Shaping a minibinder against a Zoogloea DUF1249 protein

The target is a DUF1249 domain-containing protein from Zoogloea, possibly a single domain of it: MKPGEKVLSLEANQAWAKRIYKKLLVVVPDLWEISEYGKSRVEGYGDLNLGVLVVAEGYRRIALSHYWKHDSGDMIPDPDMEIGVYREWEMAEALTYQDMYQYNDVYSGPDGQADRRYYLHCNAFLEKWLEALAEQGHLLRKEK

The starting binder has 63 residues: SEEELREEALERAKEQLLMFDKYGFDYTDEDVEEILVSMGYDEGDLDEVIKAAKEYVEEVKKQ

This is the structural model for those sequences.
């Protein structure tokens, strides 16, 4: 069983995850080939950071983030989202959301089940964020 | 009750739209309706809830 199969139990949720995957690949076309990290800089917008957190056959857990430096010296997420990505199913889903004020873990329910409210809020946010990143011109390709 | 569900739906819509506004995302009434329906607010007249949430966000932006 692949890491995330327990997450996508409904056809409607699968269609949504496929839309998110397509939008993710617009911003990160080399998602399956980037080894550790990437950064995209677009003038007038915050830098976009990519981290590859988990690599398994047909699966990746990645982080996409914007950070800024607080006067205290701390680096503040605005936001940092972890995303599960499934190659064979061509699906992606939000796993966590973090900013200065909150941290939401989608699979924080009983026995690791999804919290329905976090699932819906985080995936709605992720989809809109990916659309904005693409519109801004962010692009993450494999470095040579 | 219906009134309690409507008030809850309004608060959830406000929360989501404030986040979209914070990051400058565009959204439509259909986007908001889909979110509310998915959260279990799939009955009743959501048009007024959506309108009220959008008006709230716009008023916050003007202050």
């Amino acid at each position: 069983m692949k890491p995330g199969e327990k997450v996508l139990s409904l056809e409607a949720n699968q269609a949504w995850a496929k839309r998110i995957y397509k939008k993710l690949l617009v911003v990160v076309p080399d998602l399956w080939e980037i080894s550790e990290y990437g950064k995209s800089r677009v003038e007038g917008y915050g830098d976009l950071n990519l981290g590859v957190l988990v690599v398994a056959e047909g699966y990746r857990r990645i982080a996409l983030s914007h950070y800024w430096k607080h006067d205290s010296g701390d680096m503040i997420p605005d936001p940092d989202m972890e995303i599960g990505v499934y190659r064979e199913w061509e699906m992606a889903e939000a796993l966590t959301y973090q900013d200065m004020y909150q941290y939401n873990d989608v699979y924080s329910g009983p026995d690791g089940q999804a919290d329905r409210r976090y699932y819906l809020h985080c995936n709605a946010f992720l989809e809109k964020w990916l659309e904005a990143l693409a519109e801004q011109g962010h692009l993450l390709r494999k470095e040579k | 009750s219906e009134e309690e569900l409507r008030e809850e739906a309004l608060e959830r819509a406000k929360e989501q739209l404030l986040m979209f506004d914070k990051y400058g995302f565009d959204y439509t009434d259909e986007d908001v309706e889909e979110i509310l329906v998915s959260m279990g607010y799939d009955e009743g007249d959501l048009d007024e809830v959506i309108k009220a949430a959008k008006e709230y966000v716009e008023e916050v932006k003007k202050q």

The site centers on a target helix carrying H121, A124, F125, K128 and W129, with positive R117 toward one end and negative E135 toward the other. Beside it, strands present Y97 and the acidic D78 and D99. The binder meets this surface with two helices and the loop between them. All structures and outcomes here are computed predictions, not laboratory measurements.

Would one expect Y23L to bind less well than the starting design, our first running best? Yes, weaker binding is predicted. On the binder's first helix, Y23 hydrogen-bonds to the target's D78 and Y97 and rests against P79 and F125. Leucine has neither the hydroxyl nor the flat ring, a plausible reason why the variant finds no reliable binding arrangement.

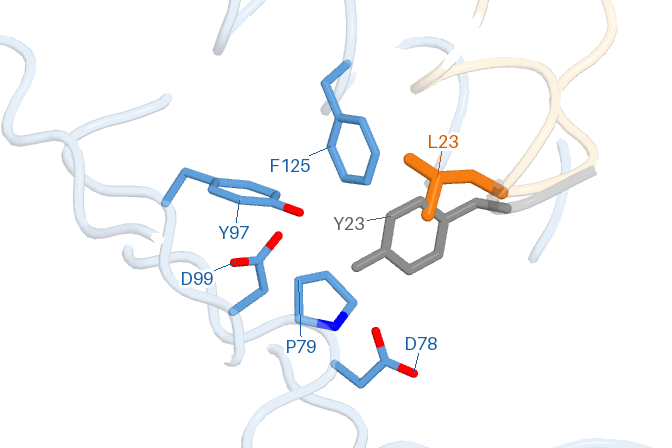
Y23L is overlaid on the earlier design's pose near target D78, Y97 and F125, with the old side chain gray, the new one orange and target residues blue. The close-ups each come from a single predicted structure, whose polar contacts are dashed; some don't hold up in repeat predictions, and the text doesn't count them.

Can E15R be regarded as good for engaging the target? No, it is predicted to be detrimental. The binder's E15, on the first helix, forms a salt bridge with target R117. The variant cannot be placed with confidence, perhaps because arginine turns that attraction into repulsion.

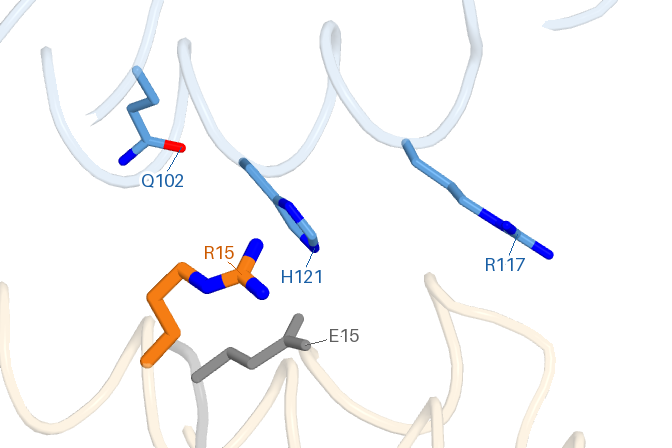
E15R is shown with target Q102, R117 and H121.

Does R12A do anything to binding at all? Yes, it strengthens predicted binding and becomes the running best. R12 on the binder's first helix presses against target R117, bringing positive charges together. Alanine probably relieves that repulsion, and its backbone hydrogen-bonds to target H121.

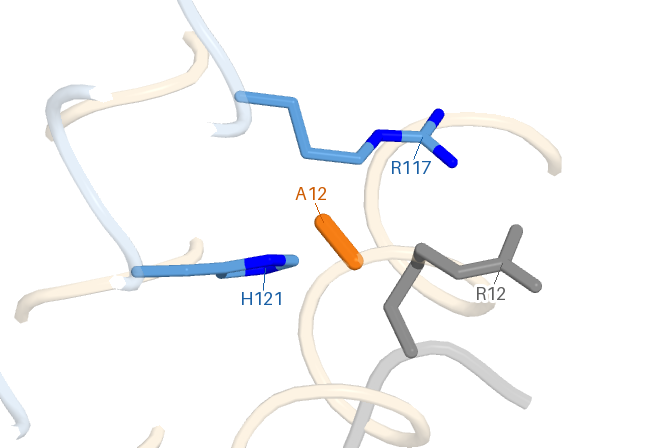
R12A is shown with target R117 and H121.

Is D21A/K22R/D26K expected to increase affinity? Yes, a large increase is expected, and all three mutations carry forward. On the first helix, position 21 has no lasting target contact either way. K22 pairs with target D99, while arginine reaches both D78 and D99 and leans on Y101. In the binder's loop, K26 keeps a backbone hydrogen bond to target K128 and adds a salt bridge to E135. Better charge matching is a likely reason, though this step cannot credit any one mutation.

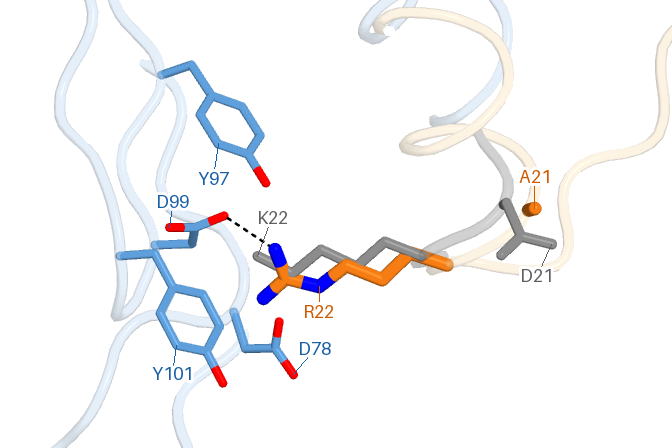
K22R and D21A are shown with target D78, D99 and Y101.

Is the F25L variant predicted to bind less well than the running best? No, far better binding is predicted, and it takes over as the running best. The binder's loop residue F25 touches target F125, K128, W129 and A132. Leucine keeps all but A132, while binder F20 gains contact with target F125, and binder E34 with target W16. The smaller side chain may let its neighbors settle more snugly.

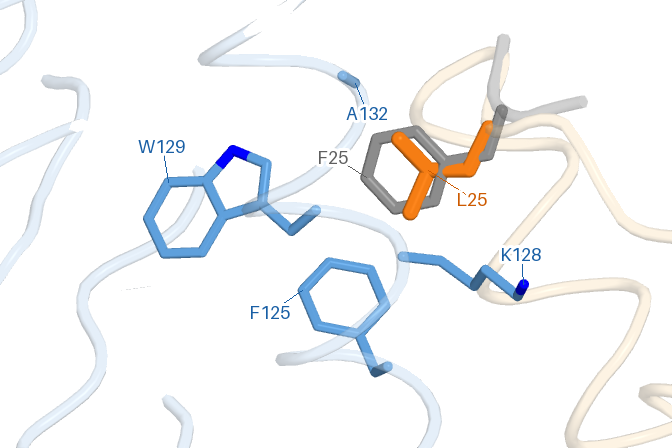
F25L is shown with target F125, K128, W129 and A132.

Can S38L be counted as beneficial? No, it is predicted to be very detrimental. On the second helix, serine sits against target L120, whereas leucine meets target L8 and W16. Binder E34 and I35 both lose their contact with W16, suggesting that the added bulk displaces useful packing.

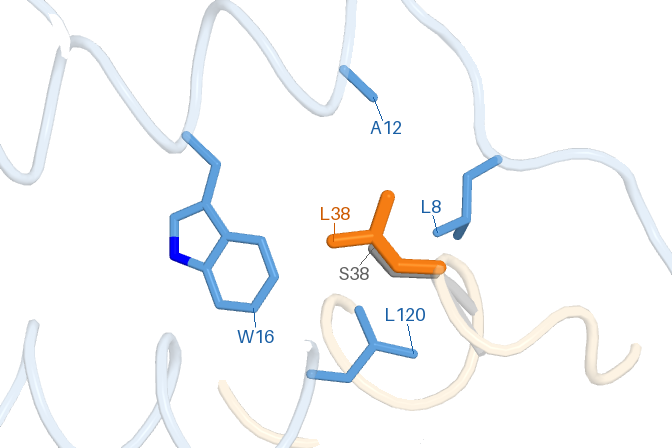
S38L is shown with target L8, W16 and L120.

Does L25K make any difference to binding? Yes, it greatly weakens predicted binding, and no dependable pose emerges. The loop's leucine lies against target F125, K128 and W129. Lysine would bring a positive charge into this largely nonpolar patch, next to one already there.

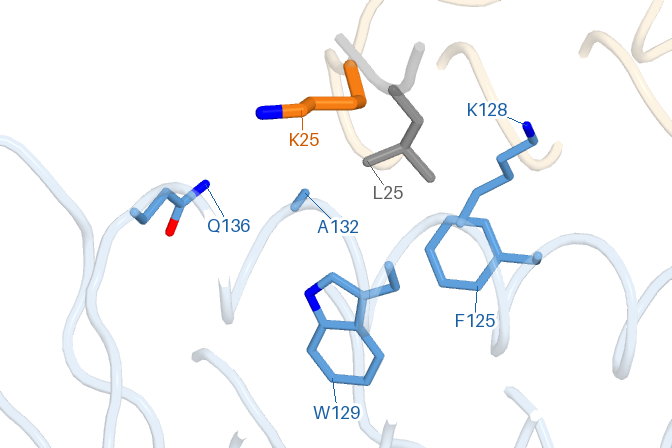
L25K is shown with target F125, K128 and W129.

Is Q16M expected to raise affinity? No, a large decrease is expected. Q16 on the binder's first helix hydrogen-bonds to both the side chain and backbone of target H121. Methionine touches target A124 instead, and that nonpolar contact seems a poor substitute for the amide's bonds.

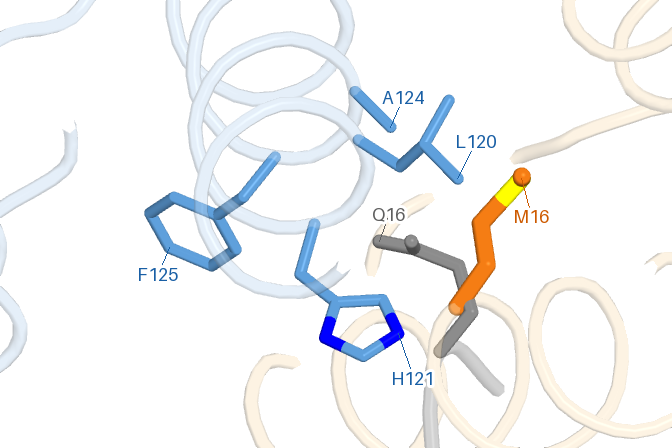
Q16M is shown with target H121 and A124.

Would one expect F20I to bind less well than the running best? Yes, much weaker binding is predicted. From the first helix, F20 spreads across target A124, F125 and K128. Isoleucine makes no consistent contact, probably because its shorter, branched side chain cannot reach as far.

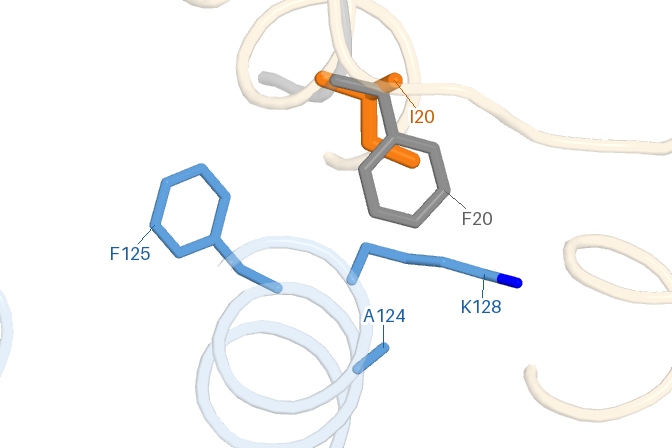
F20I is shown with target A124, F125 and K128.

Can L25V be regarded as helpful? No, the computed effect is detrimental. Valine keeps the loop in touch with target K128 but loses leucine's contacts with F125 and W129. Being hydrophobic appears insufficient without the length to meet those rings.

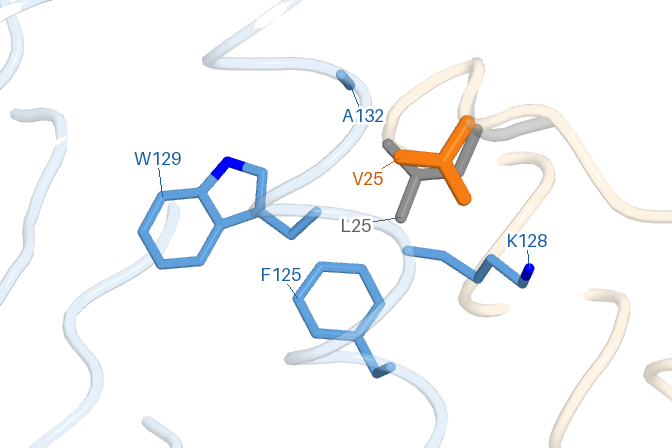
L25V is shown with target F125, K128 and W129.

Does A12Q/R22S/I35W affect binding? Yes, it weakens modelled binding sharply. On the first helix, Q12 contacts target R117 and hydrogen-bonds to H121, both of which alanine only grazes. Serine at 22 gives up arginine's contacts with target D78, D99 and Y101. On the second helix, W35 retains isoleucine's contact with target A124 but loses W16. The missing salt bridges are plausible culprits, but the mutations' effects cannot be separated.

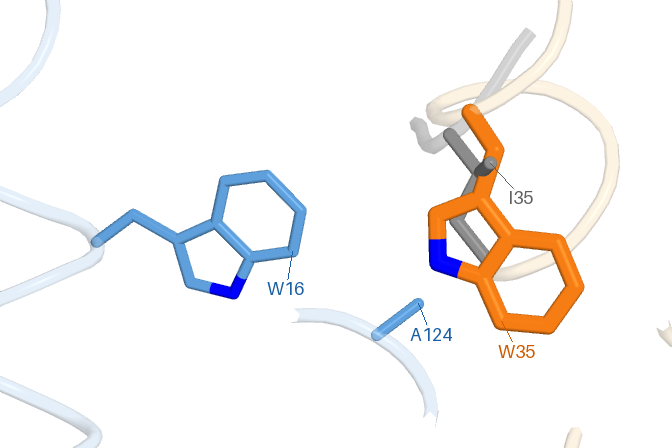
I35W is shown with target W16 and A124.

Is R22F expected to increase affinity? No, a steep drop is expected. Phenylalanine still lies against target Y101 but cannot form arginine's salt bridges with D78 and D99. Binder E34 and I35 also lose touch with target W16. This single mutation suggests that the first helix needs a positive charge facing the acidic strands.

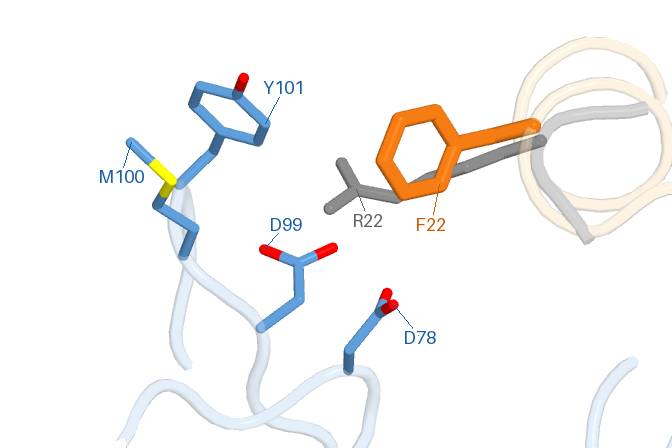
R22F is shown with target D78, D99 and Y101.

Is the D31Q variant expected to bind less well than the running best? No, better binding is predicted, and it becomes the running best. This second-helix position trades a salt bridge with target K128 for a hydrogen bond. Binder K26 regains its backbone bond to K128, lost in the F25L step, while binder A12 and M19 settle against target R117 and H121, respectively. These adjustments may outweigh the lost charge pair.

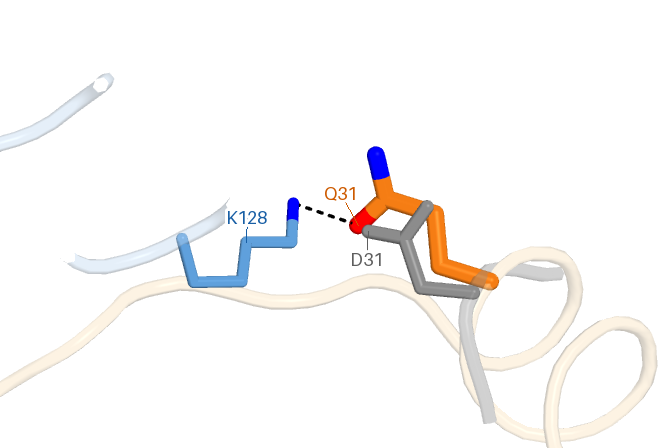
D31Q is shown with target K128.

Can L25F be considered beneficial in this background? No, it is predicted to be strongly detrimental. Phenylalanine in the loop again adds contact with target A132, but binder F20 loses target F125, and the new contacts of binder A12 and M19 disappear. As before, the ring seems to cost its neighbors their fit.

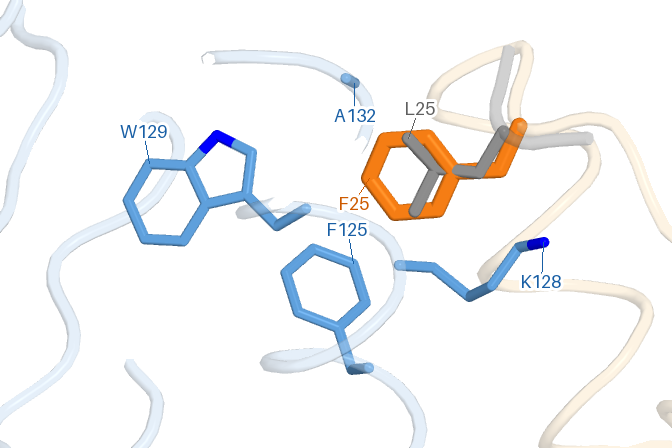
L25F is shown with target F125, W129 and A132.

Does Q31Y do anything to binding at all? Not really, it is predicted to be neutral, so glutamine stays. In place of the hydrogen bond to target K128, tyrosine lies against W16, A124, E127 and K128, bonding to E127 and the A124 backbone. Binder K26 loses its backbone bond. The contacts do not clearly explain why the broader footprint brings no gain.

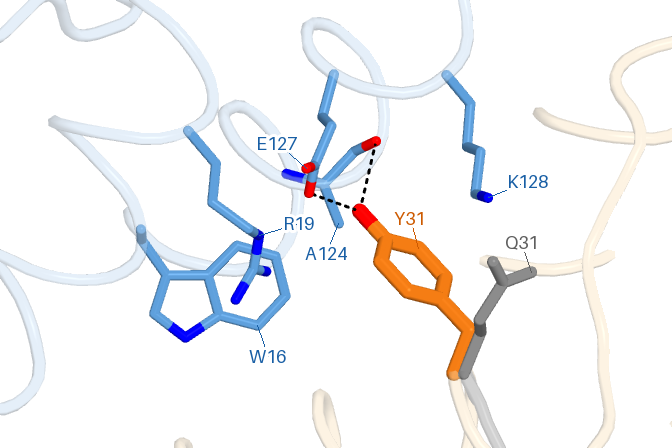
Q31Y is shown with target W16, A124, E127 and K128.

Is A12R/Y23H/E34D expected to improve affinity? No, a decrease is expected. Arginine at 12 puts positive charge back beside target R117. Histidine at 23 preserves tyrosine's packing and its bond to target Y97, but not the bond to D78. On the second helix, the shorter aspartate at 34 loses glutamate's contact with target W16 and salt bridge to R19. Any of these could contribute.

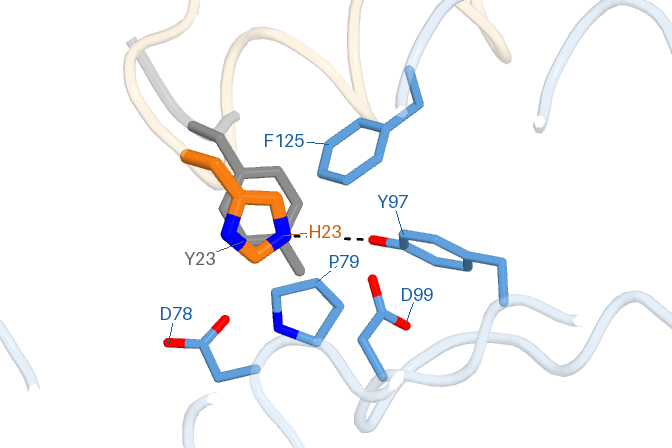
Y23H is shown with target D78, P79, Y97 and F125.

Would one expect A12R alone to bind less well than the running best? Yes, weaker binding is predicted. Alanine nestles against target R117, while arginine here finds no stable partner. It may be avoiding the like charge, in keeping with the R12A step.

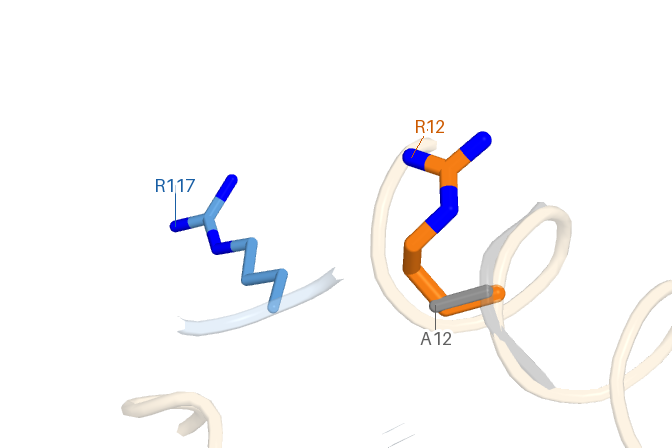
A12R is shown with target R117.

Can L25Y be regarded as good for engagement? No, it is predicted to be highly detrimental, leaving the binder without a trustworthy placement. Leucine's spot against target F125, K128 and W129 already disfavors phenylalanine, and tyrosine presumably adds the difficulty of accommodating a hydroxyl.

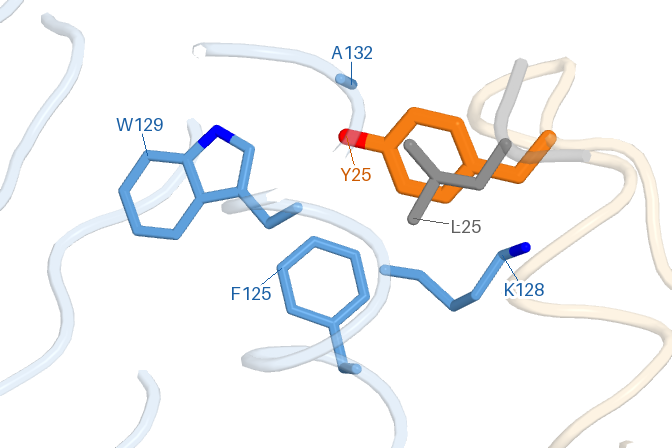
L25Y is shown with target F125, K128, W129 and A132.

The best design overall carries R12A/D21A/K22R/F25L/D26K/D31Q and is predicted to bind far better than the start, with a confidently modelled interface: SEEELREEALEAAKEQLLMFARYGLKYTDEQVEEILVSMGYDEGDLDEVIKAAKEYVEEVKKQ

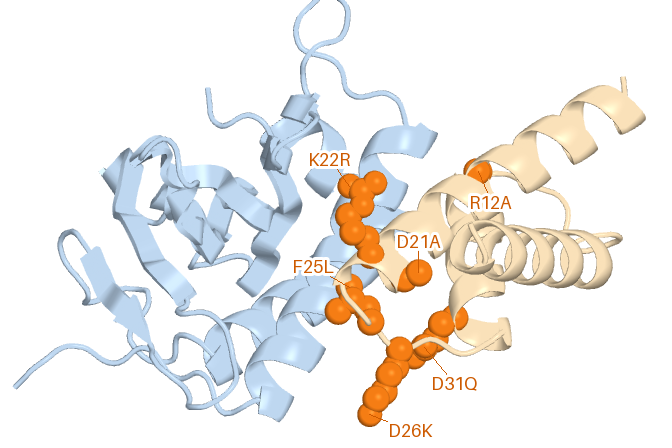
The final complex shows the target in pale blue and the binder in pale orange, with side chains that differ from the start as orange spheres.

The predictions favor a closely fitted hydrophobic center around target F125. On the binder, that means phenylalanine at 20, tyrosine at 23 with its bonds to target D78 and Y97, and leucine at 25, where shorter, aromatic and positively charged replacements all fare worse. Binder M19, I35 and M39 add packing, although none is varied alone.

Around that center, they favor matched polar partners: binder E15 for target R117, binder Q16 for target H121, and binder R22 for the acidic patch at target D99. Binder K26 and E34 pair with target E135 and R19, respectively, though their separate contributions are untested. Neutral glutamine or tyrosine suits position 31, and small residues suit 12 and 38. The things to avoid are positive charge near target R117, nonpolar replacements for the binder's polar anchors, and extra bulk that gains a contact at its neighbors' expense.